Interviewer: The target is a DUF4286 family protein from Bacteroidales: MIVYNTTFHIHKDIVDECLEYLKNSYIPKASESGILYSPYLRRILDSRNEEGESFSVQFHTRDIDSLNEWVRKEGGALQQDLIGRYKEKIAGFSTLLEDIELPK

The starting minibinder is: MKDEIEELLAEFDEALAEFFDDDDDDGDATLWFEAEAELDEDDRRVRIRASAFFQGPKSKKGRRAFSRETIRRAFELAIENALAQLRQRRQ

Predicted structure:
């Protein structure tokens, strides 16, 4: 299982609107195929400054191949839509995490 | 270890320096960054792949929403937050 996390730093002038867009459009569209699932939207405490603040959108997916397929077919377009909508007022930071179990 | 994260952040800071110090282009541009790190923490091995993107005017003449320092700090916090979530899951 893979954790796909995207953190957005969002300009203070558009935070409320962008959160509504993430909740009502981005997250539903990203989850539509079922490749990404179990969405979470979180505020990152201590991220606020004079310019903006950060929020985490987290999904799960089965494996790297599934994520790569989603990015090719859907994720690229979603990211372009988000960047085109908010332009210089949003920055995105994606992290891909794999939990590697250790022997006890 | 924090050393591997510091190396990742240093790579990102170099990409930011290139993006913010380029005075030749008045148009909007998108920064794309990608790197991987492998961490050993308290008998754990964790693999992380990180990427960053944002759009903004390359020219200092354009109004930027975020300073270079803001972007660097936001990336740093994003990495720390992702690692904290991973550590919490393993407990």
């Amino acid at each position: 299982m893979i954790v796909y996390n995207t953190t957005f730093h969002i300009h203070k002038d558009i935070v409320d609107e962008c959160l509504e867009y993430l909740k009502n459009s981005y997250i539903p569209k990203a989850s539509e195929s079922g490749i990404l699932y179990s969405p979470y939207l979180r505020r990152i405490l201590d991220s606020r400054n004079e310019e903006g603040e950060s929020f985490s959108v987290q999904f799960h997916t089965r494996d790297i191949d599934s994520l790569n397929e989603w990015v090719r077919k859907e994720g690229g377009a979603l990211q372009q839509d988000l960047i085109g909508r908010y332009k210089e007022k949003i920055a995105g930071f994606s992290t891909l995490l794999e939990d590697i179990e250790l022997p006890k | 270890m924090k050393d591997e994260i510091e190396e990742l952040l240093a790579e990102f800071d170099e990409a930011l320096a290139e993006f913010f110090d380029d005075d030749d282009d008045d148009g909007d541009a998108t920064l794309w960054f990608e790197a991987e790190a492998e961490l050993d923490e308290d008998d754990r091995r964790v693999r992380i792949r990180a990427s960053a993107f944002f759009q903004g005017p390359k020219s200092k003449k354009g109004r930027r929403a975020f300073s270079r320092e803001t972007i660097r700090r936001a990336f740093e916090l994003a990495i720390e937050n992702a690692l904290a979530q991973l550590r919490q899951r393993r407990q």

Where do they meet?

Designer: The binder's second strand pairs with the target strand running through Gly92, Ser94 and Leu96. Its second helix lies across the target's sheet, over His9, Phe93 and Leu97, and the loop between them reaches target Glu51. Every structure and binding effect here is computed, not measured.

Interviewer: The first round is Gln88Glu, at a helix position with no steady target contact. Is affinity likely to rise or fall?

Designer: Likely neither. The glutamate forms a salt bridge with target Arg42, but perhaps that only replaces interactions with water. The starting design remains the current lead.

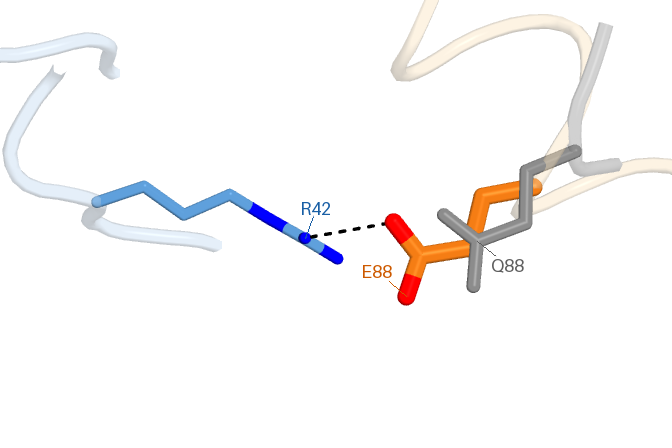
Gln88Glu near target Arg42, with the old side chain gray, the new one orange and target residues blue. Dashes in these pictures mark polar contacts in a single prediction; the text goes by what most predictions agree on, which may be fewer bonds.

Interviewer: Arg90Lys changes a helix residue that salt-bridges target Asp99. Does binding survive intact?

Designer: Yes, in the prediction. Lysine makes no steady contact, so the bridge seems dispensable. The edit isn't kept.

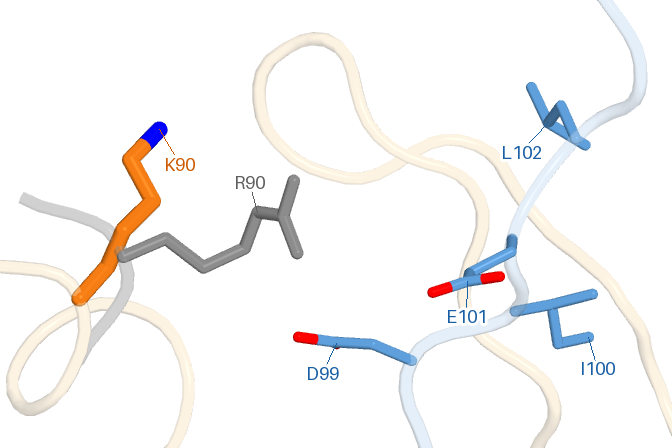
Arg90Lys near target Asp99 and Ile100.

Interviewer: Next come Ser67Arg and Leu77Lys. Loop Ser67 hydrogen-bonds through its backbone to target Glu51, and helix Leu77 touches target Ser47. How does the pair fare?

Designer: Worse, as modelled. Arg67 adds salt bridges to target Glu50 and Glu51, Lys77 meets target Ile44 and Asp46, and binder Arg90 loses its bridge. Ordering long, charged side chains may cost more than it returns, but neither edit is isolated.

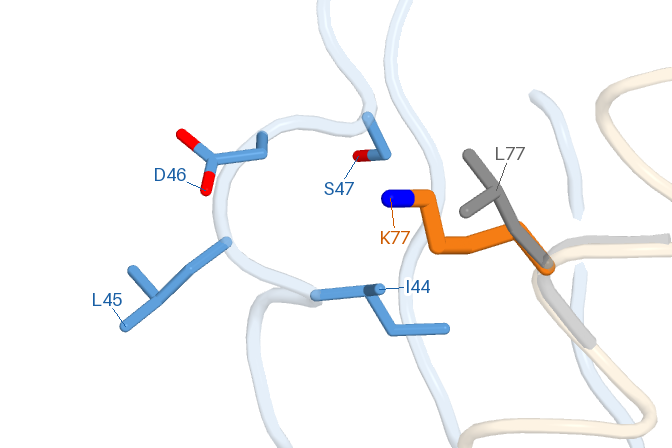
Leu77Lys beside target Ile44, Asp46 and Ser47.

Interviewer: Helix Thr70 rests against target His9 and Glu51, hydrogen-bonding to the latter. What should Thr70Val do to affinity?

Designer: Likely lower it. Valine has a similar shape and keeps the packing, but lacks the hydroxyl, so the lost hydrogen bond is the probable cause.

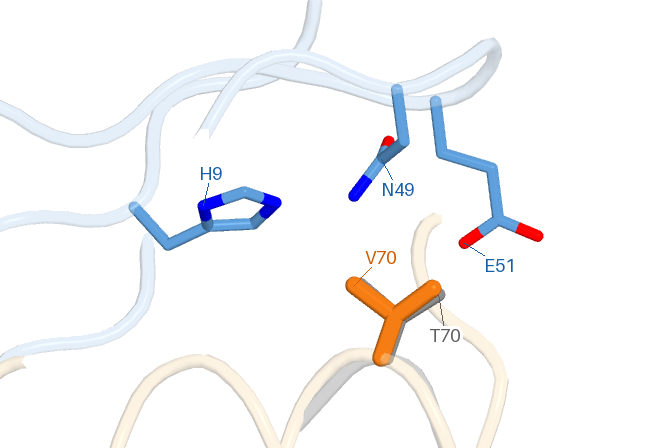
Thr70Val beside target His9 and Glu51.

Interviewer: Strand Gln55 touches target Ile83, and helix Phe75 touches target Phe93. Does binding hold through Gln55Trp with Phe75Leu?

Designer: No, it is predicted to weaken. Both keep their partners, but the pose shifts. Added bulk at one position or lost aromatic packing at the other could be responsible.

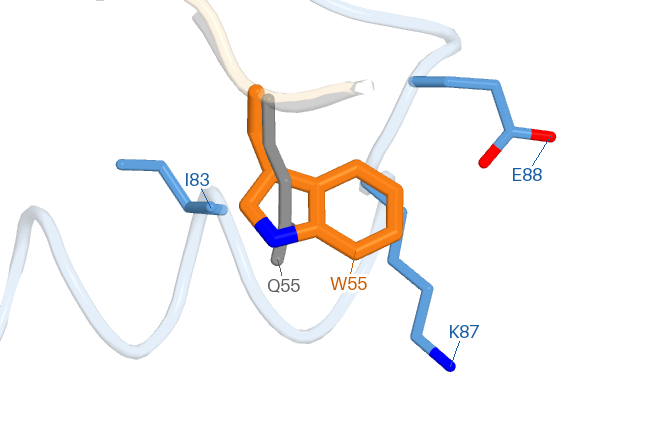
Gln55Trp beside target Ile83, Lys87 and Glu88.

Interviewer: Ile48Leu and Phe53Trp are both in the pairing strand. Ile48 contacts target Leu97, while Phe53 contacts target Gln79, Ile83 and Gly92. How does this variant compare?

Designer: It is predicted to fare better and becomes the current lead. Leu48 also reaches target Thr95. Trp53 keeps its backbone bond to target Gly92 and extends to Phe8, Ile90 and Ala91. The larger ring plausibly fills a hydrophobic recess, though the credit belongs to the pair.

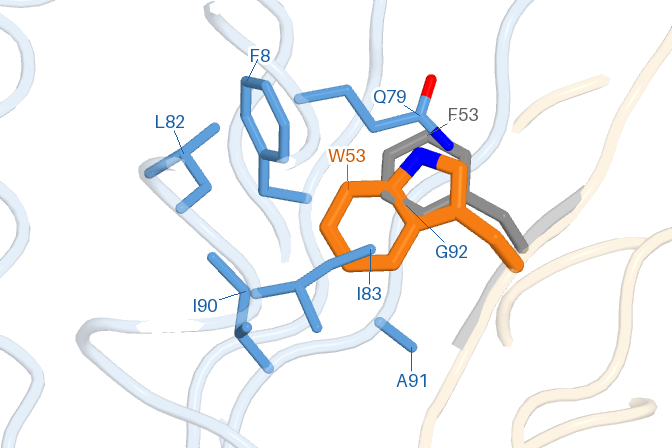
Phe53Trp among target Phe8, Gln79, Ile83, Ile90, Ala91 and Gly92.

Interviewer: Arg45, in the same strand, only grazes target Ile100. Gain or loss for Arg45Pro?

Designer: Affinity probably holds. Proline meets target Ile100 and Leu102, and its carbonyl can still accept a backbone hydrogen bond from Ile100. The strand's end apparently tolerates the ring, but the edit isn't kept.

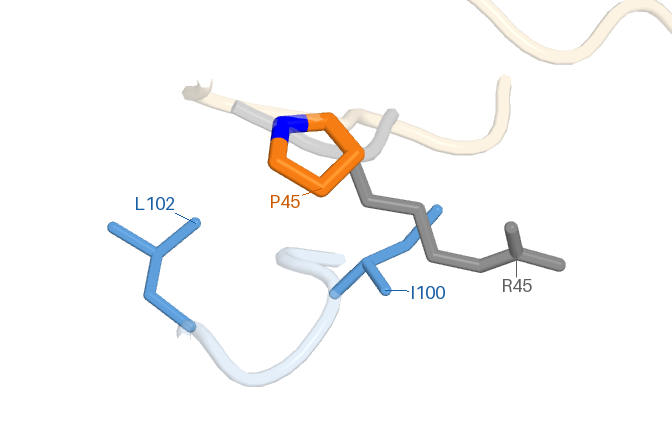
Arg45Pro beside target Ile100 and Leu102.

Interviewer: Helix Asn81 lies against target Ile44. Is binding preserved with Asn81Trp?

Designer: Yes, at about the same predicted level. Tryptophan settles on target Asn5, while binder Gln85 loses its hydrogen bond to target Gln58. That may be an even trade, and the current lead stays.

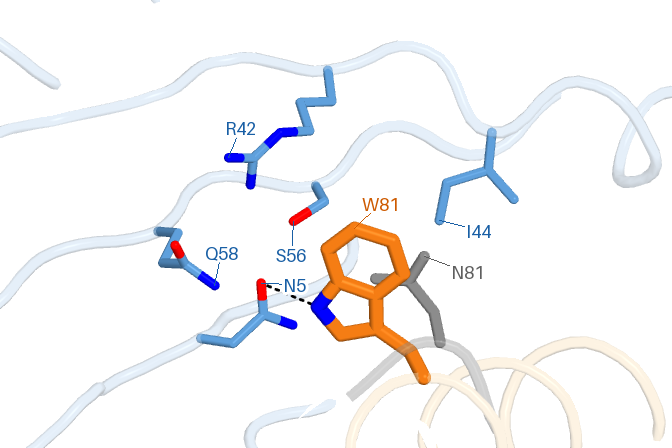
Asn81Trp near target Asn5, Ile44 and Gln58.

Interviewer: Now Thr70Lys with Phe75Leu, changing the hydrogen-bond partner of target Glu51 and the ring on target Phe93. How do they do?

Designer: Worse, by prediction. Lys70 bridges to target Glu50 but drops the bond to Glu51, while Leu75 still touches target Phe93. Both changes echo earlier setbacks, so either could be to blame.

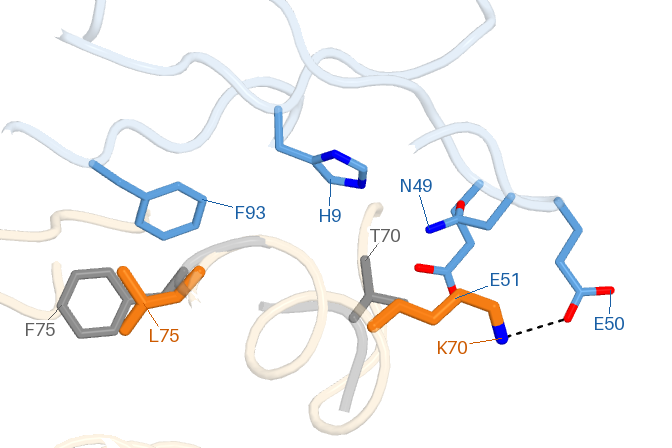
Thr70Lys and Phe75Leu near target His9, Glu50, Glu51 and Phe93.

Interviewer: Helix Leu83 just brushes target Leu97. Which way does Leu83Asn move affinity?

Designer: Likely down. Asparagine makes no steady contact. It is also polar and a poorer helix former, so it may unsettle the binder itself.

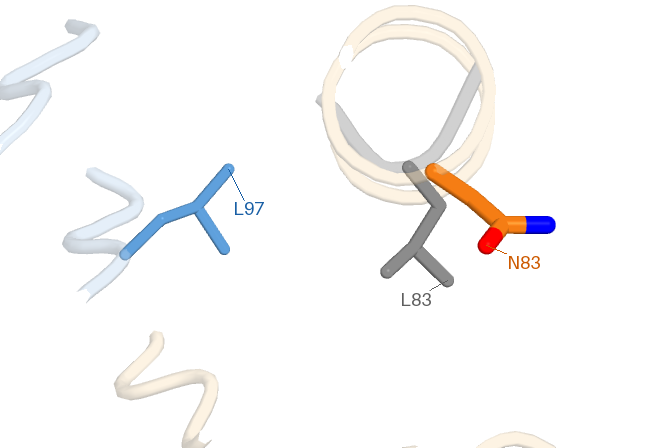
Leu83Asn near target Leu97.

Interviewer: Leu86, a turn further along, also brushes target Leu97. Does binding withstand Leu86Tyr?

Designer: Yes, and the prediction improves, making this the current lead. Tyrosine packs against target Leu97 and Asp99 and hydrogen-bonds to Asp99. A ring tipped with a hydroxyl seems well suited to a spot where hydrophobic surface meets charge.

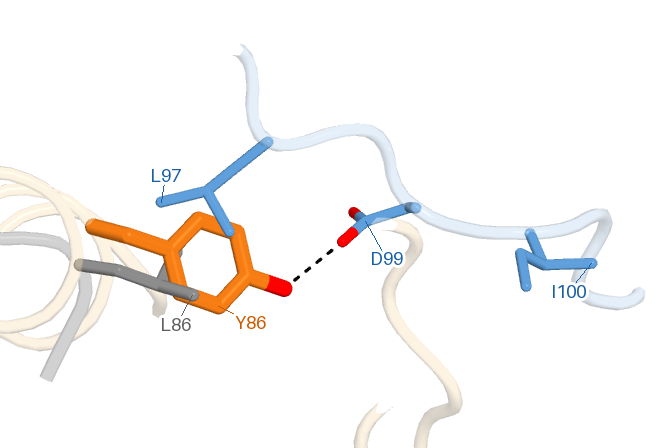
Leu86Tyr beside target Leu97 and Asp99.

Interviewer: Helix Ile71 makes only glancing contact with target Phe93. How does Ile71Leu measure up?

Designer: Better, as computed, and it becomes the current lead. Leucine lightly touches target Ala91 and Phe93, and binder Leu77 picks up target Ile44. These small changes hardly explain the gain, though leucine's greater preference for helices may help.

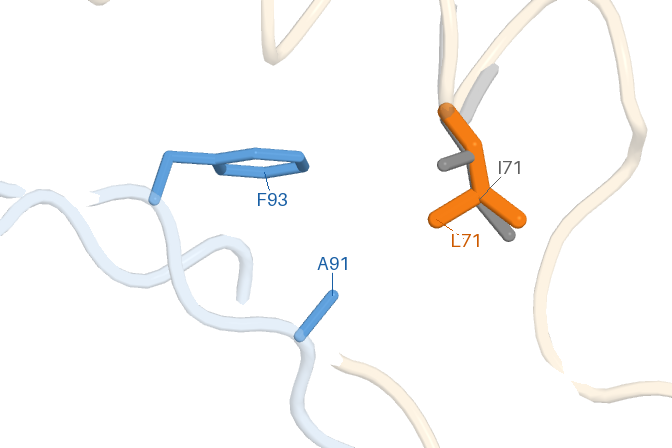
Ile71Leu near target Ala91 and Phe93.

Interviewer: Strand Val46 sits on target Leu97, and helix Ala74 on target His9 and Phe93. What is expected from Val46Pro with Ala74Ser?

Designer: A large loss of predicted affinity. Pro46 leaves target Leu97, and binder Glu38 and Arg45 lose their hold on target Ile100. Ser74 keeps its contacts. Proline may distort the strand here, or serine may bury a hydroxyl; the pair can't tell us which.

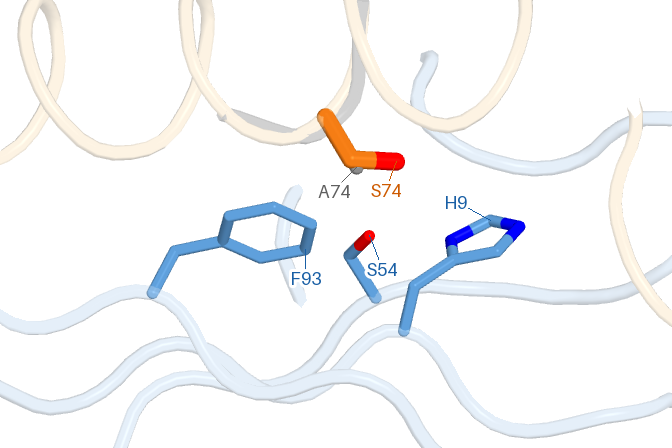
Ala74Ser beside target His9 and Phe93.

Interviewer: Helix Gln85 touches target Arg42 and hydrogen-bonds to target Gln58. Does binding come through Gln85Leu intact?

Designer: In the model, yes. Leucine merely skims target Asn5, Arg42 and Gln58, so the hydrogen bond appears optional. The current lead is unchanged.

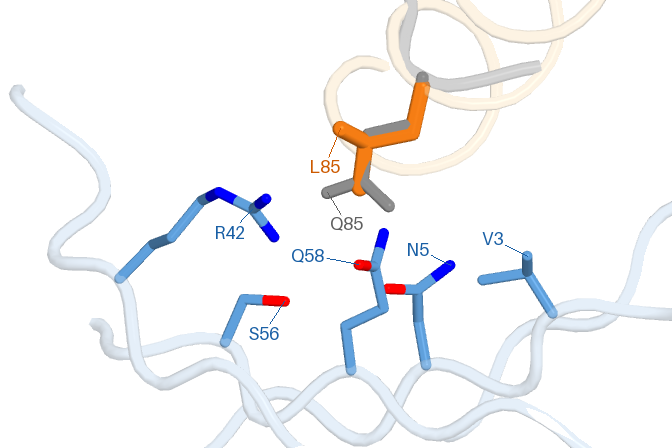
Gln85Leu near target Asn5, Arg42 and Gln58.

Interviewer: Arg89Glu reverses the charge of a helix residue resting on target Val3. How does it fare?

Designer: About equally, by prediction, and it isn't kept. Glutamate grazes target Val3 and His60, and binder Arg90 regains its bridge to target Asp99. This edge seems tolerant of either charge.

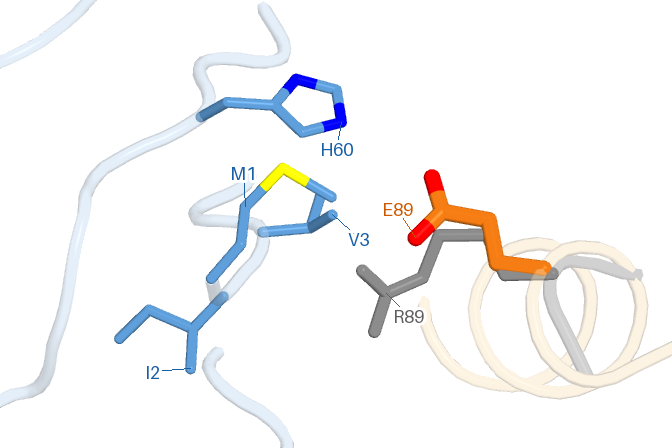
Arg89Glu near target Val3 and His60.

Interviewer: Strand Ala52 packs against target Phe93. Would Ala52Asp gain or lose affinity?

Designer: It is likely to lose a great deal. Aspartate still meets target Phe93, probably burying an unpaired charge against the ring, and binder Trp53 loses contact with target Ile90 and Ala91.

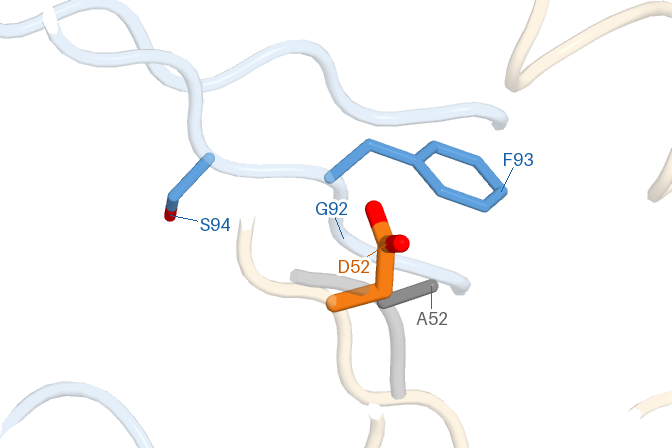
Ala52Asp beside target Gly92, Phe93 and Ser94.

Interviewer: Strand Arg44 salt-bridges target Asp99, and loop Ser67 has its backbone bond to target Glu51. Does binding hold with Arg44Phe and Ser67His?

Designer: No, the prediction weakens. Phe44 only skims target Asp99 and Leu102, and binder Tyr86 stops packing on Asp99. His67 adds packing and a hydrogen bond with target Glu51. The lost bridge may outweigh that, although both variants replacing Ser67 do worse.

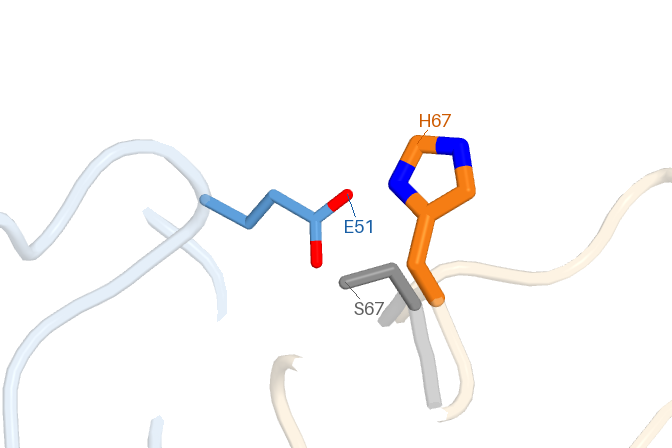
Ser67His beside target Glu51.

Interviewer: Which design comes out best overall?

Designer: The one carrying Ile48Leu, Phe53Trp, Ile71Leu and Leu86Tyr. It is predicted to bind far better than the start, with a confidently modelled interface: MKDEIEELLAEFDEALAEFFDDDDDDGDATLWFEAEAELDEDDRRVRLRASAWFQGPKSKKGRRAFSRETLRRAFELAIENALAQYRQRRQ

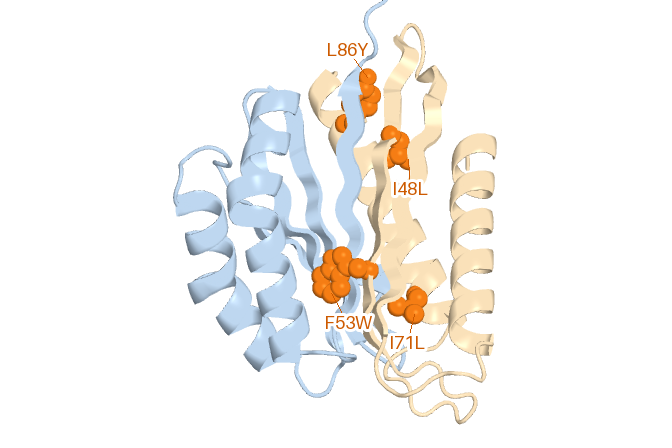
The final complex, with the target pale blue, the binder pale orange and the changed side chains as orange spheres.

Interviewer: So what does this target want from a binder?

Designer: The predictions favor a strand whose backbone pairs with the target from Gly92 to Ile100, backed by close hydrophobic packing. On the binder, that means tryptophan at 53 reaching target Phe8 and Ile90, together with leucine at 48 over target Thr95 and Leu97. Around target Phe93, they favor alanine at binder position 52 and leucine at 71, with Ala74 and Phe75 best left alone, though those two are only changed in pairs. Binder position 83 prefers leucine to asparagine.

The favored polar contacts come from hydroxyls: binder Thr70 to target Glu51, and binder Tyr86 to target Asp99. New salt bridges at the rim bring no predicted gain, and binder positions 81, 85 and 88 to 90 tolerate the changes tried. Above all, the predictions argue against a charge at binder position 52, facing target Phe93, and more tentatively against proline at 46, within the paired strand.